The starting design is a nanobody that sits against a stringent starvation protein A homolog from Pseudomonadota, gripping it mainly with its CDR2 and CDR3 loops. Every structure and outcome described here is computed, and none has been measured.

Target sequence: MSLPILYSYWRSSASYRVRIALALKGIAYENHPISLINDEQKSTAYLAQNPQGFVPTFITATGEILTQSIAIIEYLEEIQPHPALLPTKAGKAAHCRAIAQIIACDIHPLNNLRVLKKLTRELCISDTAKNEWYAHWIYQGFTAIEALLPTILTDGPMSMGDTPGYLECFLIPQIYNAKRFNLDLSPYPILTQLYTVALNHSAIQAAHPDKQSDCPPK

Starting nanobody: QVQLQESGGGLVQAGGSLTLSCAVSGLTFSDYNMGWFRQAPGKEREFVAAIIAVGGPTYYTDSVKGRFTISRDNAKNTVFLQMNSLKPEDTAVYYCAALQGRPGSSLVDPDDYDYWGQGTQVTVSS

Backbone model:
């Protein structure tokens, strides 16, 4: 069969999640950049395959069109169970998923660029108020994640011991965004240390936004 | 009214080449994934190749990979199948099909395709 296809934008948090999962699974794929700056996600052809107009969109090796980063990563875990992204102990796997859902459901949707544009352009909040909004939701989520991480990080520095897993697919992109916004992460030493260790892993490096073909030159 | 019209079929010697065309009208061609399927006598219709509307990625069944090339010309509302190194087992009726891509649909599943052509016969003699 042909390679699976990932429609992605280099700096998209949700695209980065899926790139990490693909890299951890060792799954080769064809990357097709979609420029969010040029609104390519709003084209008629793209909206047909992804009605929300978001990245990523994933087309499987068997030609199936999938959307939503959680759904895509759960699909990858199901079709290729090894290497596993989740611990075998059901309670620990549930905790990994809970952290991923804090990010995917309670942080990222409130801080996505489309929300920030709505706040500033249509609701006319100041840039100061926008920055406070952005920081608030990250700090709310990171405070909870920091408290949860010790129960997960029992067998090494990352959720799967010495390797990243499902949790890092969501956490690493969110920390990347927090750092890009110059947020003070000093209250969160456990999650900061996890980020530092994870960035040394080849899968995280390969998936990194700076390594993508559509990343602009510095 | 949507119409898909295949052409370019015929009789060809093994090892030869043939180009199929499918002219499409009645839809916004650039929005559709386009596929080729084939049906040999006594067999089910099977996936051959597809080309995706967004960015033009292509998919092939394993038995034609490296021998067949799917392409499209959005200005002419036409999809093509270049068939090289033809074998007797490539003998079939070839159908053009259109799929407006949507979540949950599959490029290789004929039941997911929205519109179909009438078919064109390809016969590869030994």
């Amino acid at each position: 069969m042909s390679l699976p296809i990932l429609y992605s934008y280099w700096r998209s948090s949700a695209s980065y999640r899926v790139r990490i999962a693909l890299a951890l699974k060792g799954i080769a794929y064809e990357n097709h950049p979609i420029s969010l700056i040029n609104d390519e996600q709003k084209s008629t052809a793209y909206l047909a395959q992804n009605p929300q107009g978001f990245v990523p969109t994933f087309i499987t090796a068997t030609g199936e069109i999938l959307t939503q980063s959680i759904a895509i990563i759960e699909y990858l875990e199901e079709i290729q169970p090894h290497p596993a992204l989740l611990p075998t102990k059901a309670g620990k796997a549930a905790h990994c998923r809970a952290i991923a859902q804090i990010i995917a459901c309670d942080i990222h949707p409130l801080n996505n660029l489309r929300v920030l544009k709505k706040l500033t352009r249509e609701l006319c909040i100041s840039d100061t108020a926008k920055n406070e909004w952005y920081a608030h939701w990250i700090y709310q989520g990171f405070t909870a994640i920091e408290a949860l991480l010790p129960t997960i990080l029992t067998d090494g520095p990352m959720s799967m011991g010495d390797t990243p897993g499902y949790l890092e697919c969501f956490l690493i992109p969110q920390i990347y965004n927090a750092k890009r916004f110059n947020l003070d992460l000093s209250p969160y030493p456990i999650l900061t240390q996890l980020y530092t260790v994870a960035l040394n892993h080849s899968a995280i490096q390969a998936a990194h936004p700076d390594k993508q073909s559509d990343c602009p030159p510095k | 009214q949507v119409q898909l019209q295949e052409s370019g079929g015929g009789l060809v010697q093994a090892g030869g080449s043939l180009t199929l065309s499918c002219a499409v009208s009645g839809l916004t061609f650039s929005d559709y994934n386009m596929g080729w399927f084939r049906q040999a006598p006594g067999k089910e219709r099977e996936f051959v190749a597809a080309i995706i509307a967004v960015g033009g990625p292509t998919y092939y069944t394993d038995s034609v990979k490296g021998r067949f090339t799917i392409s499209r010309d959005n200005a002419k509302n036409t999809v093509f199948l270049q068939m090289n190194s033809l074998k007797p087992e490539d003998t079939a009726v070839y159908y053009c099909a259109a799929l407006q891509g949507r979540p949950g649909s599959s490029l290789v599943d004929p039941d997911d395709y929205d519109y179909w052509g009438q078919g064109t016969q390809v016969t590869v003699s030994s």

Residues are numbered sequentially along each chain, not by an antibody scheme. In CDR2, Ile52, Val54, Pro57 and Tyr59 cover a largely nonpolar surface around target Ile5, Tyr7 and Ile59. In CDR3, Gly104, Ser105 and Leu107 pair their backbone with that of target Ile65 and Gly63. The framework adds hydrogen bonds to the target's N-terminal end. This design is the first incumbent, the best so far, on which each trial is built and against which it is judged.

Trial 1 makes Val54Leu and Tyr59Asn, and ranks far lower. The variant cannot be placed reliably on the target. Leucine may crowd the site that valine fills between target Tyr7, Ala45, Tyr46 and Gln49, while asparagine may be too short to replace tyrosine's hydrogen bonds to the backbone of target Ile59 and Thr60.

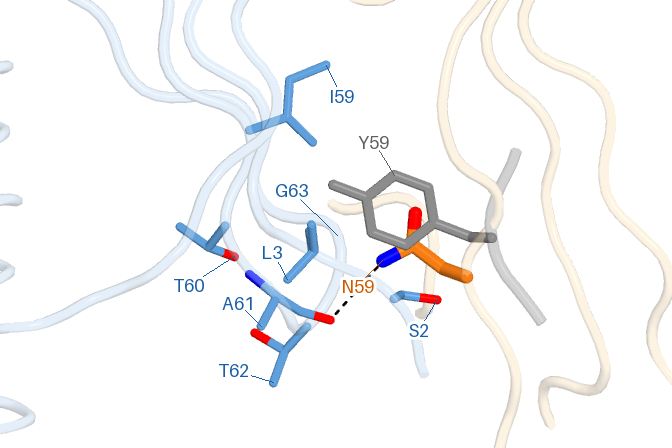
Tyr59Asn near target Ser2, Ile59 and Thr60, with the old side chain gray, the new one orange and target residues blue. Dashes in these pictures mark polar contacts in a single prediction; the text counts only contacts that most of the models share.

Trial 2, Ala53Glu with Pro57Asn, is a large predicted loss. Alanine grazes target Ala45, and proline rests on target Ile5 and His32. No dependable pose emerges after mutation, so the cost of bringing charge and polarity to these contacts can only be inferred.

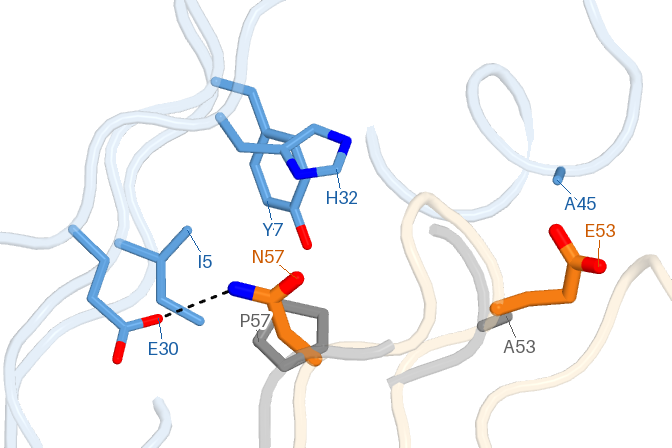
Pro57Asn and Ala53Glu with target Ile5, His32 and Ala45.

Trial 3 combines Gly55Tyr and Ser106Gln, giving a much poorer predicted binder. Its placement is uncertain. A bulky ring may not fit where glycine skims target His32, and the longer glutamine may forfeit serine's hydrogen bond to the backbone of target Thr62.

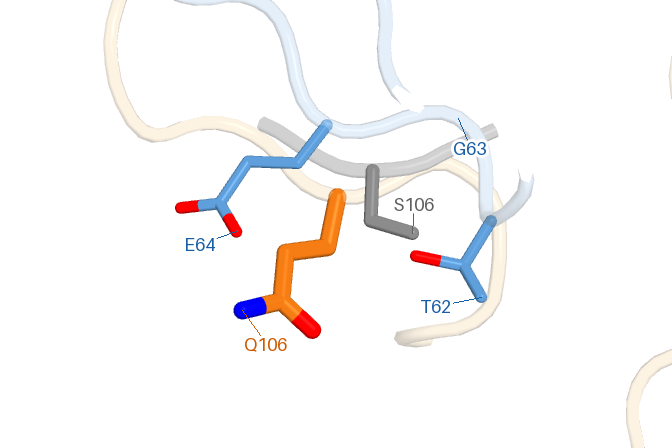
Ser106Gln beside target Thr62, Gly63 and Glu64.

Trial 4 introduces Asn33Phe and Pro57Ala, and the result is expected to be a far weaker binder. Again the binding mode is unresolved. Alanine offers target Ile5 and His32 less surface than proline does, and phenylalanine adds bulk where asparagine only brushes target Ile65. Either could be responsible.

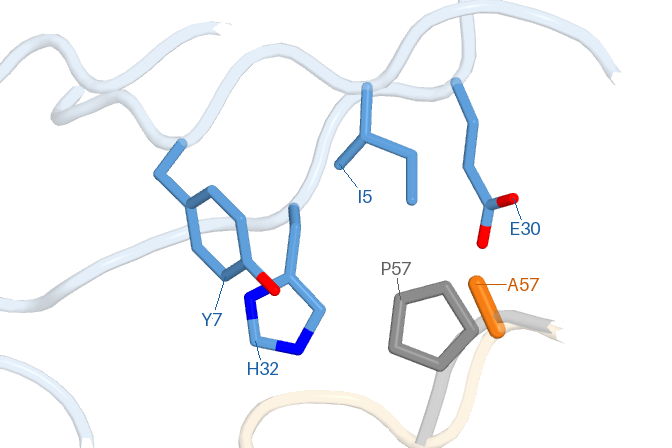
Pro57Ala facing target Ile5, Tyr7 and His32.

Trial 5, Gln100Val with Pro103Glu, ranks lower. The shorter valine nearly loses contact with target Ala48. Glu103 gains a backbone hydrogen bond with target Gln49 and lies against Leu66 and Thr67, but gives up proline's packing on target Gln49 and Pro51. The new contacts apparently do not repay those lost.

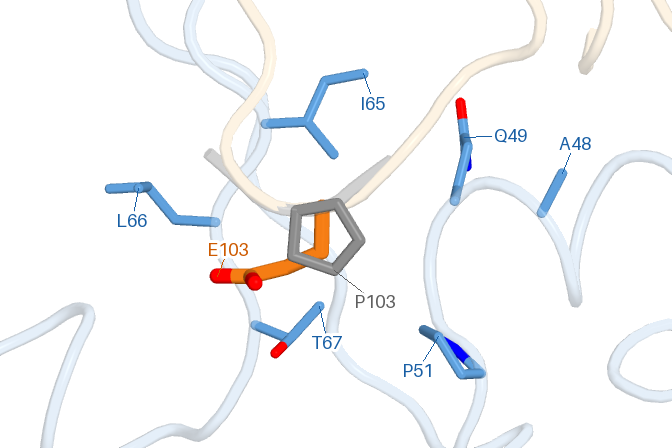
Pro103Glu among target Gln49, Pro51, Leu66 and Thr67.

Trial 6 makes Ile52Val and Val108Thr, a predicted gain. The smaller Val52 still reaches target Ile59. Threonine resembles valine in shape but carries a hydroxyl, and position 108 trades simple packing on target Thr62 for a hydrogen bond to its backbone. That bond is a plausible source of the gain, though the two mutations are not separated. Both pass into the new incumbent.

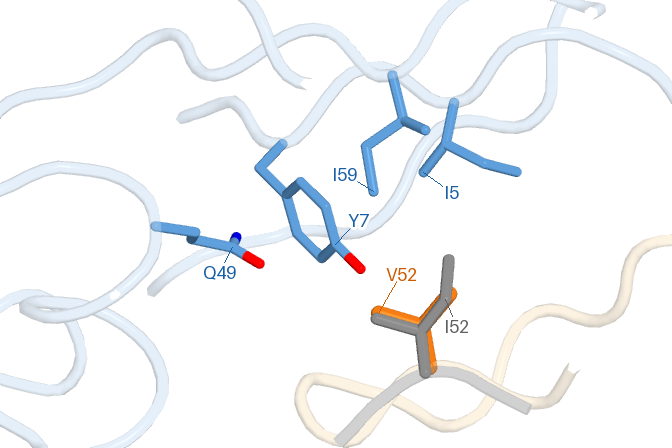
Ile52Val near target Ile5, Tyr7 and Ile59.

Trial 7, Tyr59Trp with Gly104Asp, ranks far lower. Tryptophan keeps most of tyrosine's packing and bonds to the backbone of target Thr60 and Ala61. Asp104, however, loses glycine's backbone pairing with target Ile65. This suggests that the loop needs glycine's small size or conformational freedom, although tryptophan may share the blame.

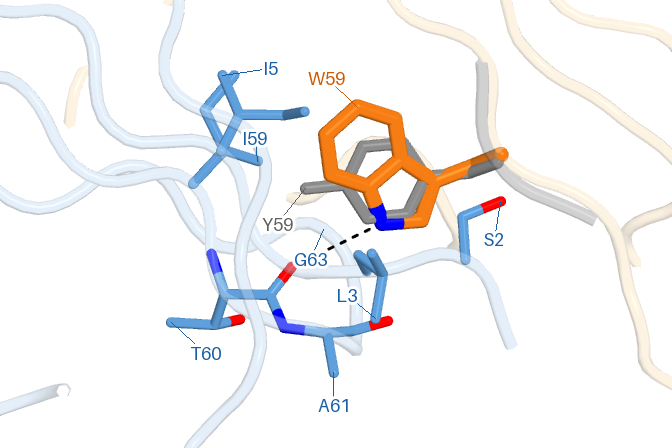
Tyr59Trp with target Ser2, Ile5, Thr60 and Ala61.

Trial 8 brings Asn33Ile and Pro57Phe, and the ranking is essentially unchanged. Ile33 remains marginal to target Ile65, while Phe57 keeps the contacts with target Ile5 and His32 and adds Glu30. Elsewhere, binder Asp31 gains contacts with target Thr44 and Ala45, but Val52 leaves target Ile59 and Val54 leaves target Tyr46 and Gln49. Gains and losses seem to cancel, and the incumbent stays.

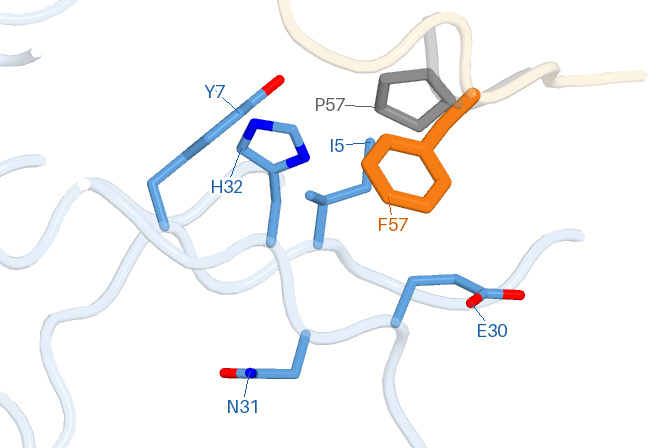
Pro57Phe beside target Ile5, Glu30 and His32.

Trial 9 pairs Gly55Asn with Leu107Ile and yields a better predicted binder. Asparagine supplies a side chain that settles against target His32, which glycine scarcely reaches. Ile107 preserves leucine's packing and backbone bond with target Gly63, and binder Asp31 gains a hydrogen bond to target Thr44. The added contacts may explain the improvement, and both mutations are carried forward.

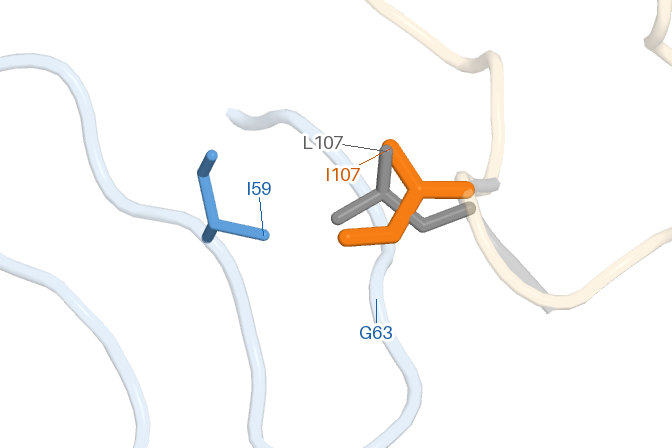
Leu107Ile next to target Ile59 and Gly63.

Trial 10, Leu99Asn with Arg102Gly, brings a large predicted loss. No reliable complex is found, and the old contacts do little to explain why: Leu99 has no persistent target partner, and Arg102 only grazes target Ala48, Gln49 and Ile65. These residues may instead support the shape of CDR3.

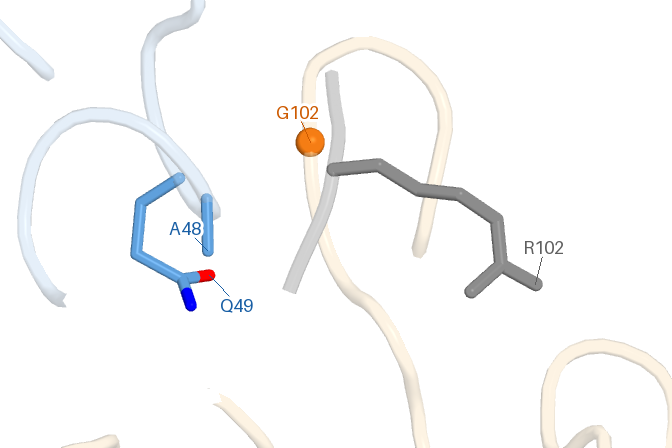
Arg102Gly near target Ala48 and Gln49.

Trial 11 makes Val54Ile and Asn55Asp, and is expected to give a weaker binder. Ile54 retains valine's packing and its backbone bond to target Tyr7, and Asp55 still lies on target His32, so the contacts offer no explanation. An extra methylene in a snug site, or the new negative charge, may be unfavorable.

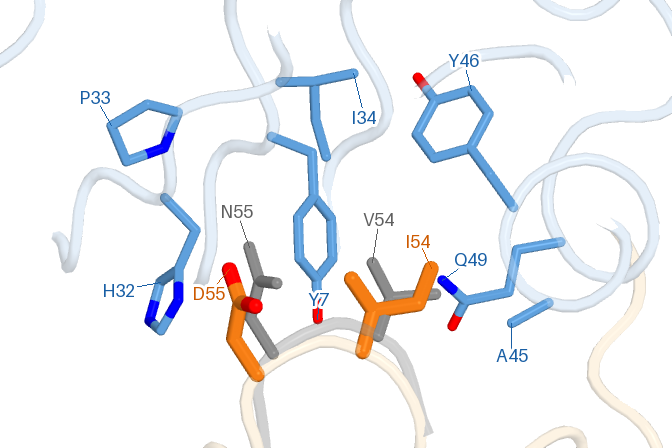
Val54Ile and Asn55Asp with target Tyr7, His32 and Tyr46.

Trial 12 combines Val54Ile with Ser106Gly, and ranks far lower. Ile54 again keeps its contacts, but Gly106 loses the hydrogen bond to target Thr62 and most of the packing on Glu64. New contacts from binder Ile107 to target Ile59 and Ile65 do not compensate. Since trial 11 shares Val54Ile, the deeper loss here points to the missing serine side chain.

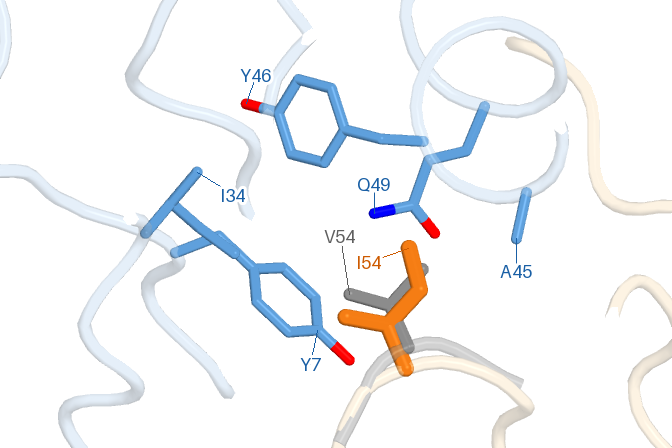
Val54Ile among target Tyr7, Ala45, Tyr46 and Gln49.

Trial 13, Ser30Glu with Thr108Val, gives a poorer predicted binder. Position 30 stays at the fringe of target Ala45. Restoring valine at 108 removes the hydrogen bond to the backbone of target Thr62, and binder Asp31 loses its bond to target Thr44. Read alongside trial 6, this supports a role for the threonine hydroxyl, without excluding a cost from glutamate.

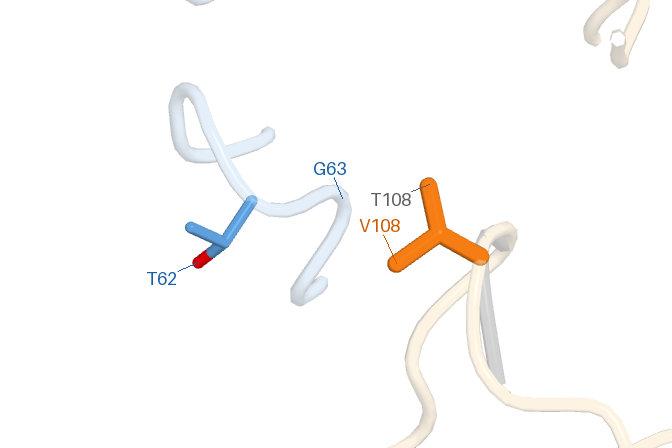
Thr108Val beside target Thr62 and Gly63.

Trial 14 introduces Asp31Gln and Val54Trp, and the predicted loss is large. The variant has no trustworthy pose. Tryptophan is probably too big for valine's site by target Tyr7 and Tyr46, and glutamine may disturb aspartate's hydrogen bonds to target Thr44 and the Ala45 backbone.

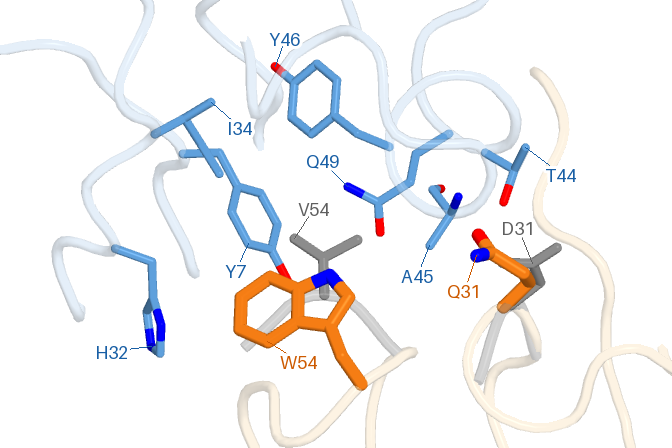
Val54Trp and Asp31Gln, laid onto the earlier design's pose, with target Tyr7, Thr44, Ala45 and Tyr46.

Trial 15, Gly56Asn with Tyr59Gln, ranks higher. Asn56 makes no lasting contact with the target. Gln59 still lies against target Ser2 and Ile5, gives up the ring's packing on Ile59, Ala61 and Gly63, and bonds to the target backbone at Leu3 and Thr60 instead of Ile59 and Thr60. Binder Thr108 gains packing on target Thr62, while binder Asp31 loses its bond to target Thr44. A flexible amide, longer than the asparagine of trial 1, may be well suited to bridging these backbone segments, though an indirect effect of Asn56 is possible. Both mutations join the incumbent.

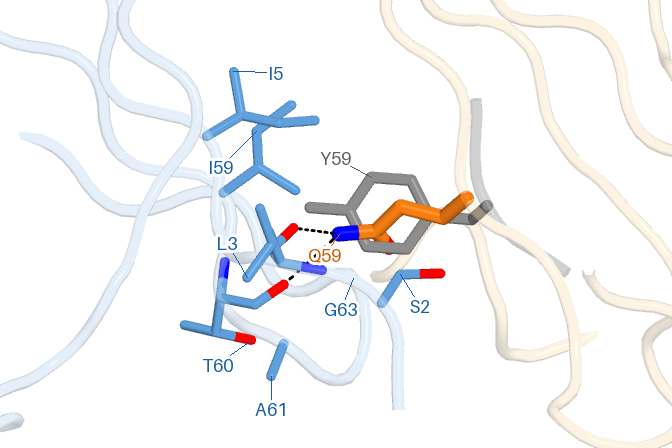
Tyr59Gln with target Ser2, Leu3, Ile5 and Thr60.

Trial 16 makes Ser105Asn and Thr108Phe, and ranks about level. Asn105 keeps the backbone pairing with target Ile65. Phe108 loses the hydrogen bond to target Thr62 but covers both Thr62 and Gly63, while binder Gln100 and Gly101 regain contacts with target Ala48 and Gln49, respectively. These additions may offset the lost bond, and neither mutation is kept.

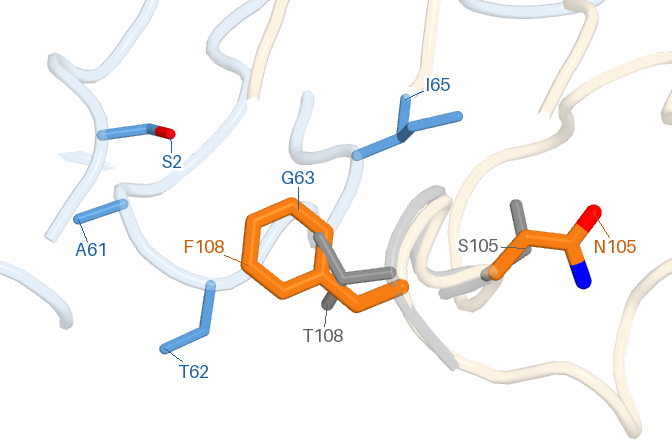
Thr108Phe and Ser105Asn near target Thr62, Gly63 and Ile65.

The best design overall is the incumbent from trial 15, which is expected to be a much stronger binder than the start and has a confidently predicted interface. It carries Ile52Val, Gly55Asn, Gly56Asn, Tyr59Gln, Leu107Ile and Val108Thr.

Final nanobody: QVQLQESGGGLVQAGGSLTLSCAVSGLTFSDYNMGWFRQAPGKEREFVAAIVAVNNPTQYTDSVKGRFTISRDNAKNTVFLQMNSLKPEDTAVYYCAALQGRPGSSITDPDDYDYWGQGTQVTVSS

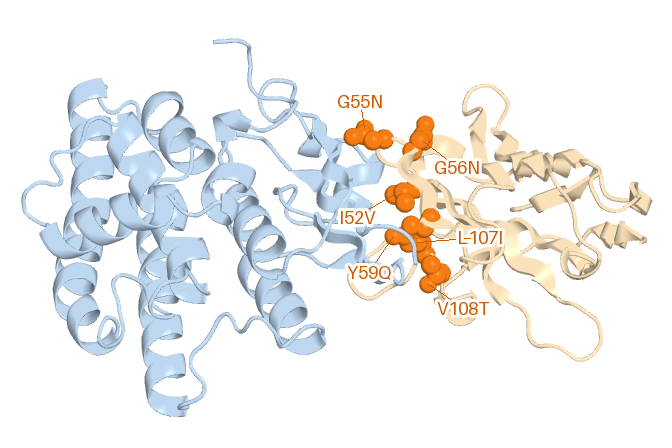
The final complex, with the target pale blue, the binder pale orange and side chains that differ from the start as orange spheres.

Against this target, the predictions favor compact nonpolar packing combined with hydrogen bonds to exposed backbone, bearing in mind that every mutation is tested in a pair. In CDR2, they favor valine at 52 against target Ile59, valine at 54 between target Tyr7 and the neighboring helix, and a ring at 57 over target Ile5 and His32. Neutral amides suit 55 and 59: in the final model, Asn55 bonds to the backbone of target Pro33, and Gln59 to that of target Leu3 and Thr60. Binder Asp31 holds one flank at target Thr44, and framework Tyr60, Asp62 and Lys65 hold the target's N-terminal end.

In CDR3, the predictions favor proline at 103, intact backbone pairing from Gly104, Ser105 and Ile107, and small hydroxyl side chains at 106 and 108 facing target Thr62, although phenylalanine appears tolerated at 108. They argue against enlarging Val54, replacing Gly104 or Ser106, or changing Leu99 and Arg102 together, however little those two touch the target.